User: The target is a carrier domain-containing protein from Flavobacteriales.

Target sequence: MENQEEVYEKVYGIIADIAECDVKDLSPDTDLSNEMGVTSLMGLEVLVELERNFEVSLDEEILIKMTTPKDIVAILNEELAN

Starting antibody Fv, each chain numbered sequentially: VH: EVQLEQSGAELMKPGASVKISCKATGYTSKYRLIEWIKQRPGHSLEWIGEIWIDYGTTYYNEKVKGKVTFTADASSNTAYMQLSSLTSEDSAVYYCARTGKTTGYWGQGTTLTVSS VL: DIELTQSPATLSVTPGDSVSLSCRASQSVNSVLHWYQQKSHESPRLLIKYASTLMSGIPSRFSGSGSGTDFTLSINSVETEDFGVYFCQQAKKFPLTFGGGTKLDIK

The two are predicted to dock like this:
């Protein structure tokens, strides 16, 4: 099971790369759409990067649940526990 | 405008090592994913792997394990690919790129020629 | 590895013709498939991302469709600047892979 601090670092890095923002502007409660401008297509890009980097399978309907980094980490923890 | 600028062409002998650079310019963020892609003359594109510049995290295509090493300098937003124990099969154009996002970019390519 | 098979290998047409290029994946990549154009001595150019999203600056005569394993790039009324090689790429799973290419030639 991955260290939670390491999971957040990977998630922040993925978001920052796709949204072209600074990881210092991200926190567990950052609203990705309203605060970072993450569009629907960017959300799909994040989902694909998460699947590859964490070796998990994520349904696209999860996109509507990916509001904050905390939400993403929670989803990843559930998938990694299986 | 974001650009990926690669180092120049290389002419090398078998058994040598070479290091190719890829500098990202025009970005406001220094946290970037850079991919490396090989194209031999008359062949399709072959994905070699990727590196996260800011963290140094890498993934290598199994086919190139032991042949390539990725490094990065986060302060200069530059990624590097080193190829070792060169053979004629390493002769190709090597691209750095970011392919899986809305604003994806490609470098101009670096031609490597390995000749005895 | 996910294998991408492109067909035909070469397509010879006259400017003004409409064409369709096929890319078939060995397993589902959902919609995570991209199309590139490569002209002689140039870097590949991204045309279509995620099967059907046309990139800014790409002429509207280009379009993409498909999901899962079967994908199509269509060019309505081919122009002389469209000749070159077209590659598909899956980005669903590591390692990322490319198809063998379809060369679009003047008839």
């Amino acid at each position: 099971m991955e260290n939670q601090e390491e999971v957040y670092e990977k998630v922040y890095g993925i978001i920052a790369d796709i949204a072209e923002c600074d990881v210092k502007d991200l926190s567990p409660d950052t609203d990705l759409s309203n605060e970072m401008g993450v569009t629907s297509l960017m959300g799909l890009e994040v989902l694909v990067e998460l699947e590859r980097n964490f070796e998990v399978s994520l349904d696209e309907e999860i996109l509507i649940k990916m509001t904050t980094p905390k939400d993403i980490v929670a989803i990843l923890n559930e998938e990694l526990a299986n | 405008e974001v650009q990926l600028e690669q180092s120049g062409a290389e002419l090398m002998k078998p058994g040598a090592s070479v290091k190719i650079s890829c500098k990202a310019t025009g970005y406001t963020s220094k946290y970037r994913l850079i991919e490396w892609i090989k194209q031999r003359p008359g062949h399709s594109l072959e994905w070699i792997g990727e590196i996260w510049i800011d963290y140094g995290t890498t993934y290598y295509n199994e086919k190139v394990k032991g042949k390539v090493t990725f490094t990065a300098d986060a302060s200069s937003n530059t990624a590097y690919m080193q190829l070792s124990s060169l053979t004629s099969e390493d002769s190709a154009v090597y691209y750095c790129a970011r392919t899986g996002k809305t604003t994806g970019y490609w470098g101009q390519g670096t031609t490597l020629t390995v000749s005895s | 590895d996910i294998e991408l098979t492109q067909s035909p290998a070469t397509l010879s047409v006259t400017p003004g013709d409409s064409v369709s290029l096929s890319c078939r994946a060995s397993q589902s990549v959902n919609s995570v498939l991209h199309w590139y154009q490569q002209k002689s001595h140039e870097s590949p150019r991204l045309l279509i991302k995620y099967a059907s999203t046309l990139m800014s600056g790409i002429p509207s005569r280009f379009s993409g469709s498909g999901s899962g394993t079967d994908f199509t790039l269509s060019i309505n009324s081919v122009e002389t600047e469209d000749f070159g090689v077209y590659f598909c790429q899956q980005a669903k799973k590591f390692p990322l892979t490319f198809g063998g290419g379809t060369k679009l030639d003047i008839k």

Model: All structures and binding outcomes here are computed predictions, not measurements.

User: The first trial changes light-chain Y to L at position 50, F to P at 94 and L to I at 96. Y50 touches target L41, L44 and E45; the others touch target R52. Which way does binding move?

Model: Downward, in the prediction. No reliable pose emerges, though losing two aromatic rings may weaken packing.

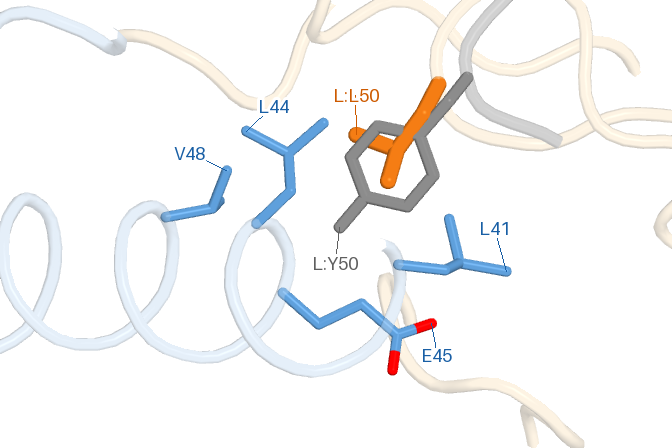
Light-chain Y to L at 50 by target L41, L44, E45 and V48, with the old side chain gray, the new orange and the target blue. Throughout, dashed lines are the polar contacts of just the one model drawn; some don't hold up in repeat predictions, and the text doesn't count them.

User: Does heavy-chain T to I at 103 with light-chain Y to D at 50 improve binding? T103 hydrogen-bonds to target E20, and Y50 covers the target's leucines.

Model: No, predicted binding is far worse, with no dependable pose. Isoleucine's side chain cannot hydrogen-bond, and aspartate probably suits neither the leucines nor target E45.

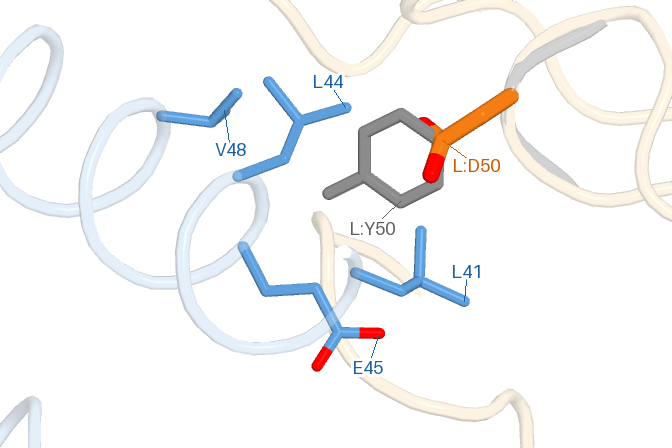
Light-chain Y to D at 50, overlaid on the earlier pose by target L41, L44 and E45.

User: Could heavy-chain L to W at 33 and G to K at 100 cost some grip? L33 grazes target D17 and E49, and G100 grazes target E45.

Model: Yes, the predicted grip loosens greatly. The pose is uncertain; the added bulk may not fit.

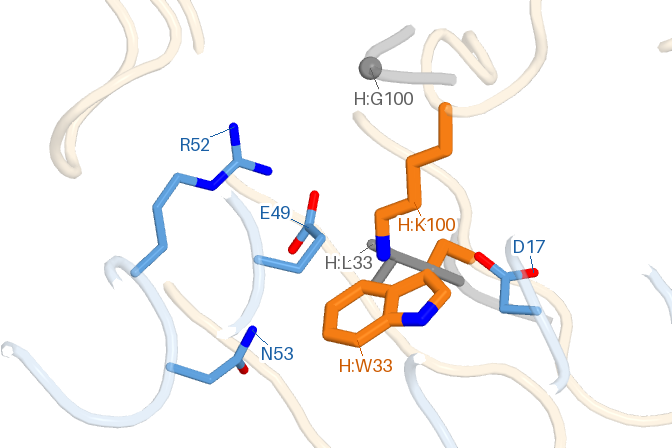
Heavy-chain L to W at 33 and G to K at 100, with target D17 and E49.

User: Would heavy-chain L to R at 33, with D to S at 54, bind less well? D54 has no steady contact.

Model: No, it is predicted to bind far better, and becomes the parent sequence. In a shifted pose, R33 forms salt bridges with target D17 and E49, while S54 brushes target G13. Pairing with both acids plausibly outweighs repulsion from nearby target R52, though neither mutation is isolated.

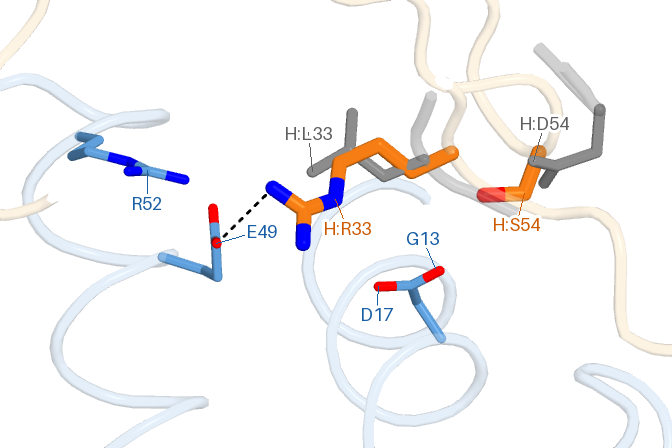
Heavy-chain L to R at 33 and D to S at 54, with target G13, D17, E49 and R52.

User: Would ordering heavy-chain Y to N at 27 and Y to L at 59 give me a better binder? Y27 grazes target E20; Y59 packs against and hydrogen-bonds to target N53.

Model: No, a far worse one is predicted. No trustworthy pose emerges, but losing Y59's hydrogen bonds may contribute.

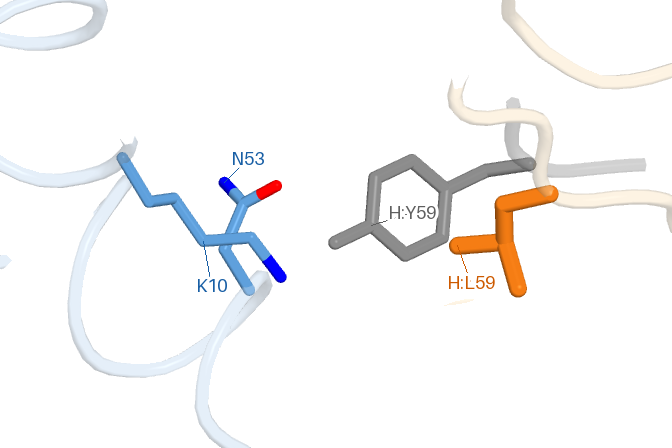
Heavy-chain Y to L at 59, with target K10 and N53.

User: Where does binding go with heavy-chain W to T at 52 and light-chain A to Q at 91? W52 lies against target G13, I14, D17 and E49; A91's backbone hydrogen-bonds to target R52.

Model: Sharply downward, as modelled. The pose shifts, and Q91 keeps the backbone bond while T52 makes no stable contact, suggesting the large ring matters.

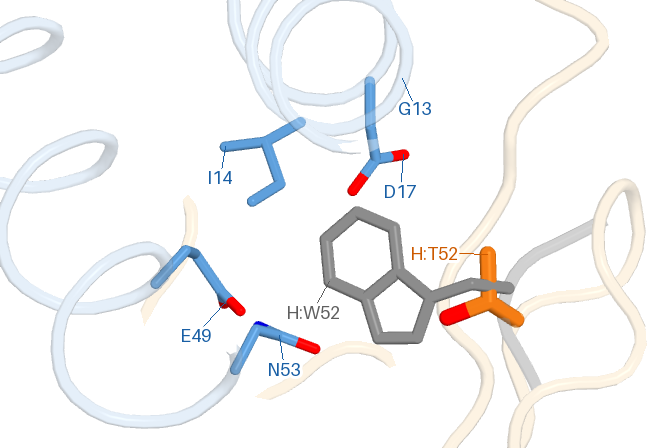
Heavy-chain W to T at 52, with target G13, I14, D17 and E49.

User: Does heavy-chain Y to F at 55 help, alongside light-chain T to E at 53 and L to F at 96? Y55 touches target E9, K10 and G13 and hydrogen-bonds to N53; T53 touches target L41, and L96 target R52.

Model: Yes, predicted binding rises, making this the parent sequence. F55 rests on target K10, E53 has no steady contact, and F96 grazes target E49. The pose shifts, adding hydrogen bonds from heavy-chain W52 and T57 to target E49 and N53 respectively, which may explain the gain.

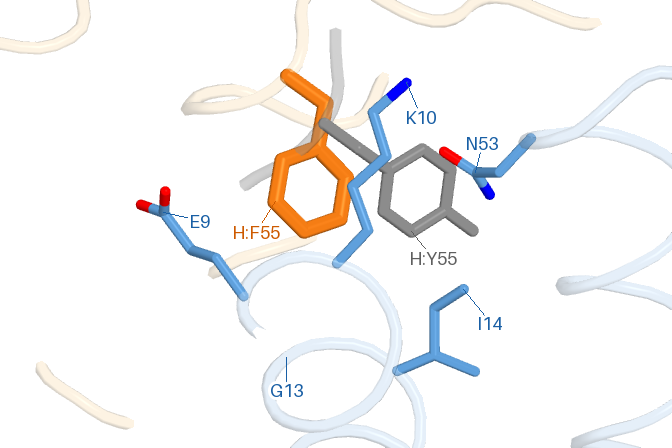
Heavy-chain Y to F at 55, overlaid on the new pose by target E9, K10 and N53.

User: Could heavy-chain K to V at 101 and T to G at 102 loosen the grip? K101 touches target I18 and E20 and pairs with E45; T102 hydrogen-bonds to target E20.

Model: Yes, greatly, in the prediction. The pose is unresolved, but removing a positive charge and a hydroxyl probably suits this acidic patch poorly.

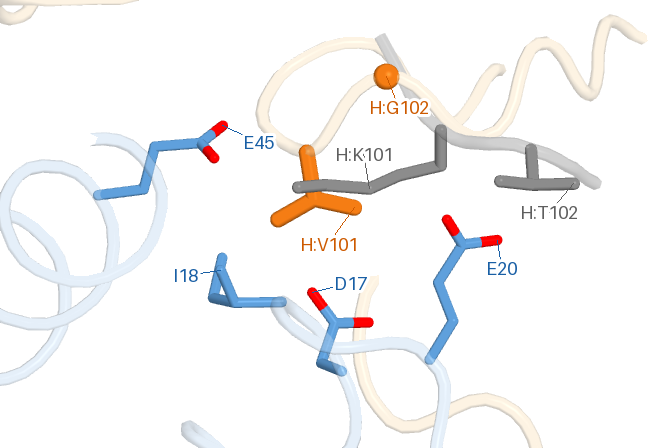
Heavy-chain K to V at 101 and T to G at 102, overlaid on the earlier pose by target E20 and E45.

User: Would heavy-chain S to L at 29 with light-chain K to R at 92 bind less well? S29 has no stable contact; K92 forms a salt bridge with target E60.

Model: No, it is expected to bind better, and becomes the parent sequence. L29 stays uninvolved, while R92 keeps the bridge and adds packing against target L44. Heavy-chain R32 also gains contacts with target A16, D17 and C21, so both chains may contribute.

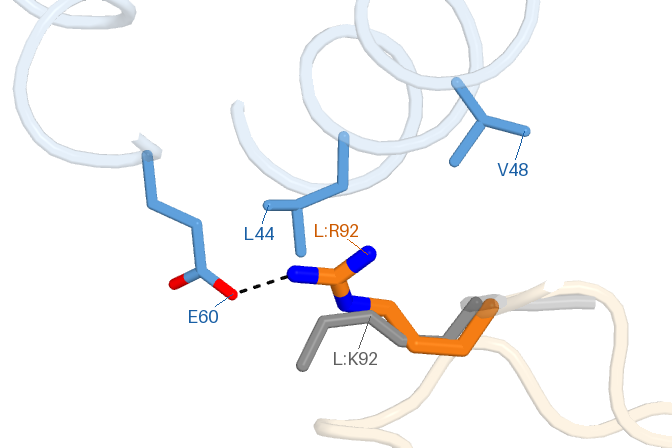
Light-chain K to R at 92, with target L44, V48 and E60.

User: Would heavy-chain I to P at 53 and light-chain K to S at 93 give me a better binder? Neither old residue steadily touches the target.

Model: No, a worse one, by prediction. Neither replacement does either; proline may reshape its loop, where heavy-chain F55 repacks.

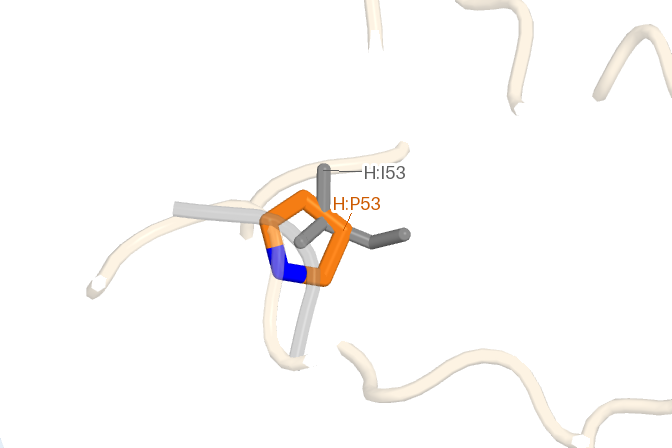
Heavy-chain I to P at 53, with no target residue nearby.

User: How does binding move with heavy-chain G to N at 104 and light-chain K to S at 93, both lacking steady contacts?

Model: Steeply downward, as computed. Neither gains a contact, but light-chain K49 loses its salt bridge to target E20. Glycine may allow a loop shape that asparagine disturbs.

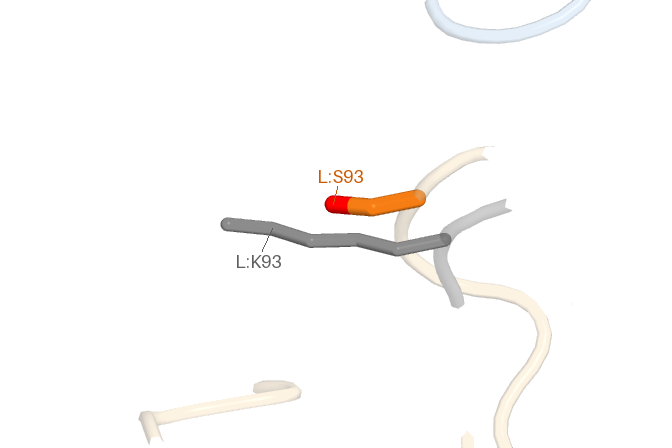
Light-chain K to S at 93, with no target residue nearby.

User: Does heavy-chain T to E at 103 with light-chain K to S at 93 improve binding? Neither currently holds the target.

Model: No, predicted binding stays about the same, and the parent sequence stands. E103 touches target E20 and bonds to it through the backbone, perhaps offset by their like charges. S93 stays uninvolved.

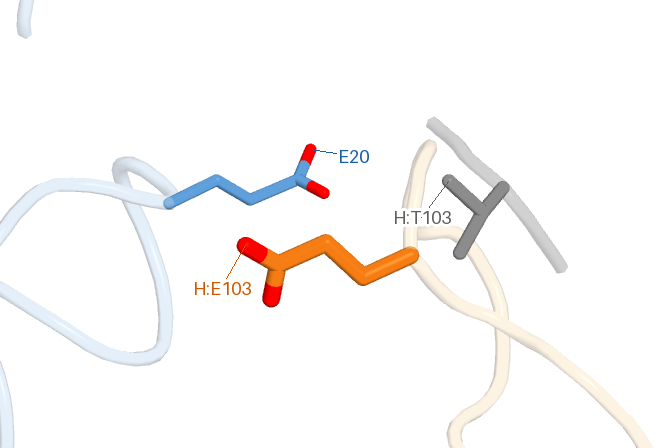
Heavy-chain T to E at 103, with target E20.

User: Could heavy-chain T to S at 57 and T to Y at 102 cost grip? T57 touches target R52 and hydrogen-bonds to N53; T102 hydrogen-bonds to target E20.

Model: Yes, the modelled grip loosens. S57 keeps its bond but loses its packing, and Y102 only brushes target E20. Either loss could matter.

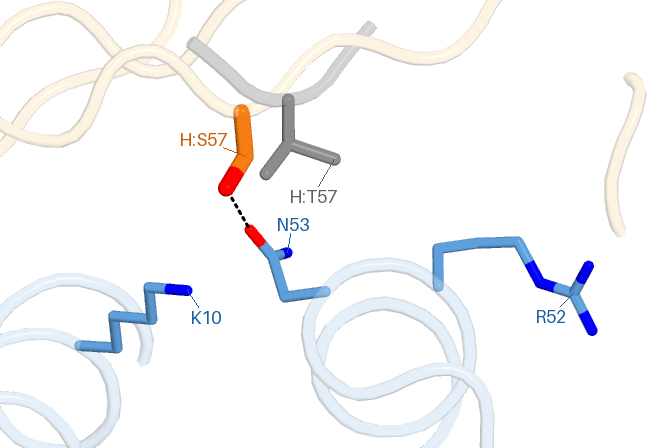
Heavy-chain T to S at 57, with target R52 and N53.

User: Would heavy-chain F to L at 55 with light-chain Y to L at 50 bind less well? F55 touches target E9 and K10; Y50 touches target L41 and M42 and hydrogen-bonds to E45.

Model: Yes, far less well, by prediction. L55 keeps both contacts, but L50 loses target M42 and the hydrogen bond, making the missing tyrosine the likelier cause.

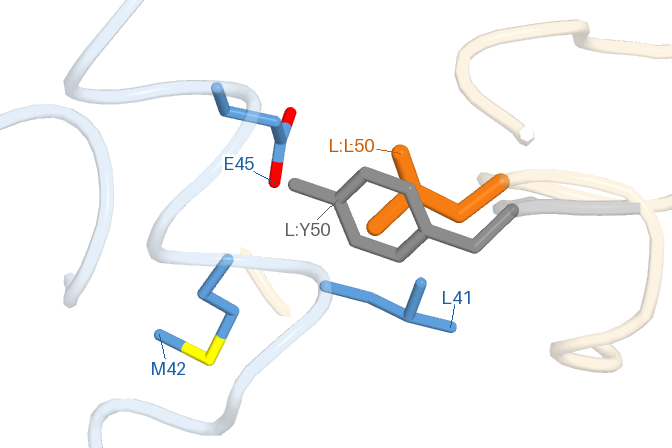
Light-chain Y to L at 50, overlaid on the new pose by target L41, M42 and E45.

User: Would I get a better binder from heavy-chain G to N at 104 with light-chain L to S at 54 and F to L at 96? Only F96 reaches the target, grazing E49.

Model: No, the prediction is far worse. Only L96 makes contact, with target R52. The pose shifts and heavy-chain W52 loses target E49, a possible cause.

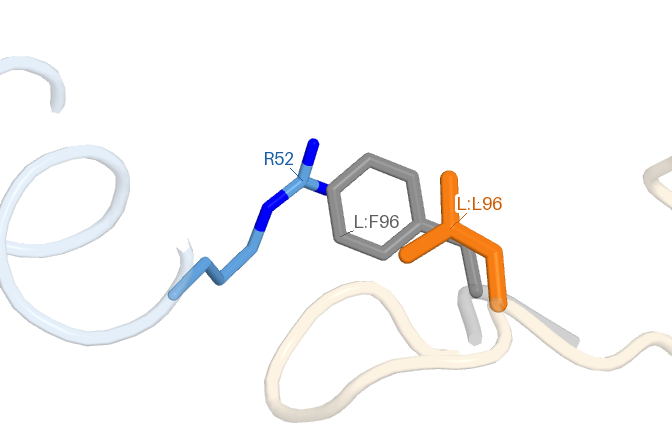
Light-chain F to L at 96, overlaid on the new pose by target R52.

User: Which way does binding go with heavy-chain G to N at 104 plus light-chain L to S at 54 and K to S at 93? None has a stable contact.

Model: Downward, as predicted. The replacements make none either, so the effect looks indirect; light-chain K49 again loses its bridge to target E20.

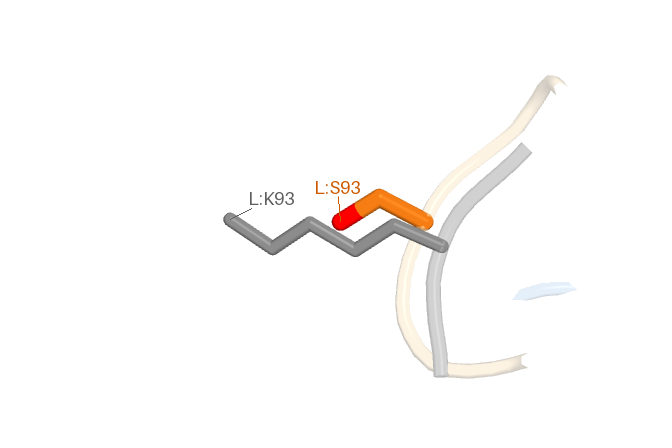
Light-chain K to S at 93, with no target residue in range.

User: Does heavy-chain G to N at 104 help with light-chain K to S at 93 and F to L at 96? Their only contact is F96 brushing target E49.

Model: No, computed binding is far worse. None of the three holds the target, and heavy-chain T57 leaves target R52, which hardly explains so large a drop.

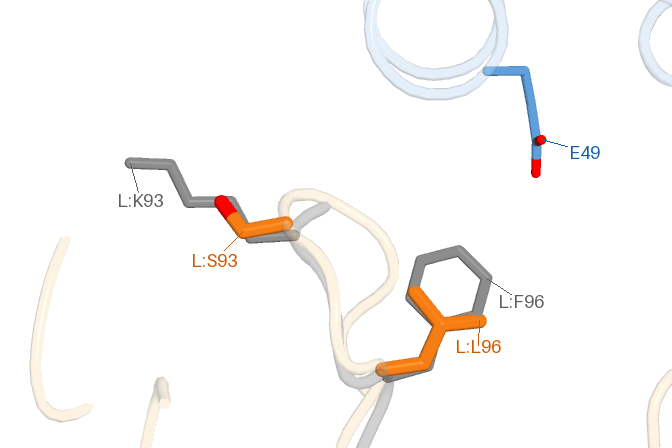
Light-chain F to L at 96 and K to S at 93, with target E49.

User: Which design is best overall?

Model: The ninth trial's, predicted to bind far better than the start, with a confidently modelled interface. It carries heavy-chain L29, R33, S54 and F55, and light-chain E53, R92 and F96.

Its sequence: VH: EVQLEQSGAELMKPGASVKISCKATGYTLKYRRIEWIKQRPGHSLEWIGEIWISFGTTYYNEKVKGKVTFTADASSNTAYMQLSSLTSEDSAVYYCARTGKTTGYWGQGTTLTVSS VL: DIELTQSPATLSVTPGDSVSLSCRASQSVNSVLHWYQQKSHESPRLLIKYASELMSGIPSRFSGSGSGTDFTLSINSVETEDFGVYFCQQARKFPFTFGGGTKLDIK

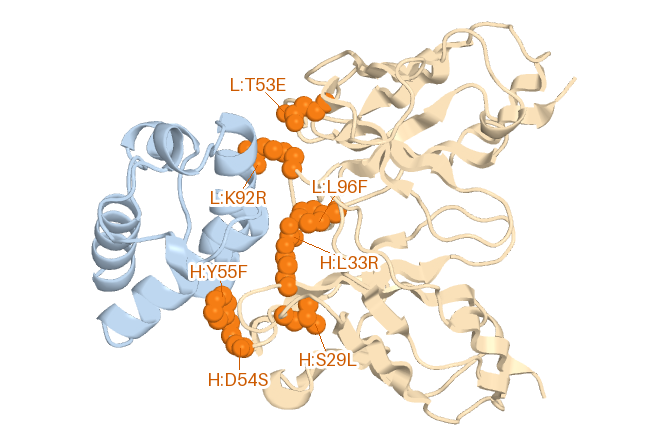
The final complex, target pale blue and binder pale orange, with mutated side chains as orange spheres.

User: What does this target want from a binder?

Model: The predictions favor positive side chains facing its acids: heavy-chain R33 between target D17 and E49, heavy-chain R98 at target D17, and light-chain K49 and R92 at target E20 and E60 respectively. They favor aromatics against its helices, especially heavy-chain W52 and Y59 and light-chain Y50. They also favor keeping heavy-chain K101 and the small hydrogen-bonding T102 at target E20, and heavy-chain T57 at target N53.

They disfavor shrinking those aromatics, stripping the polar groups around target E20, or combining heavy-chain W33 and K100. Every variant with asparagine replacing heavy-chain G104 also fares worse, despite no steady contact there. Because mutations always come in groups, each single-position preference remains an inference.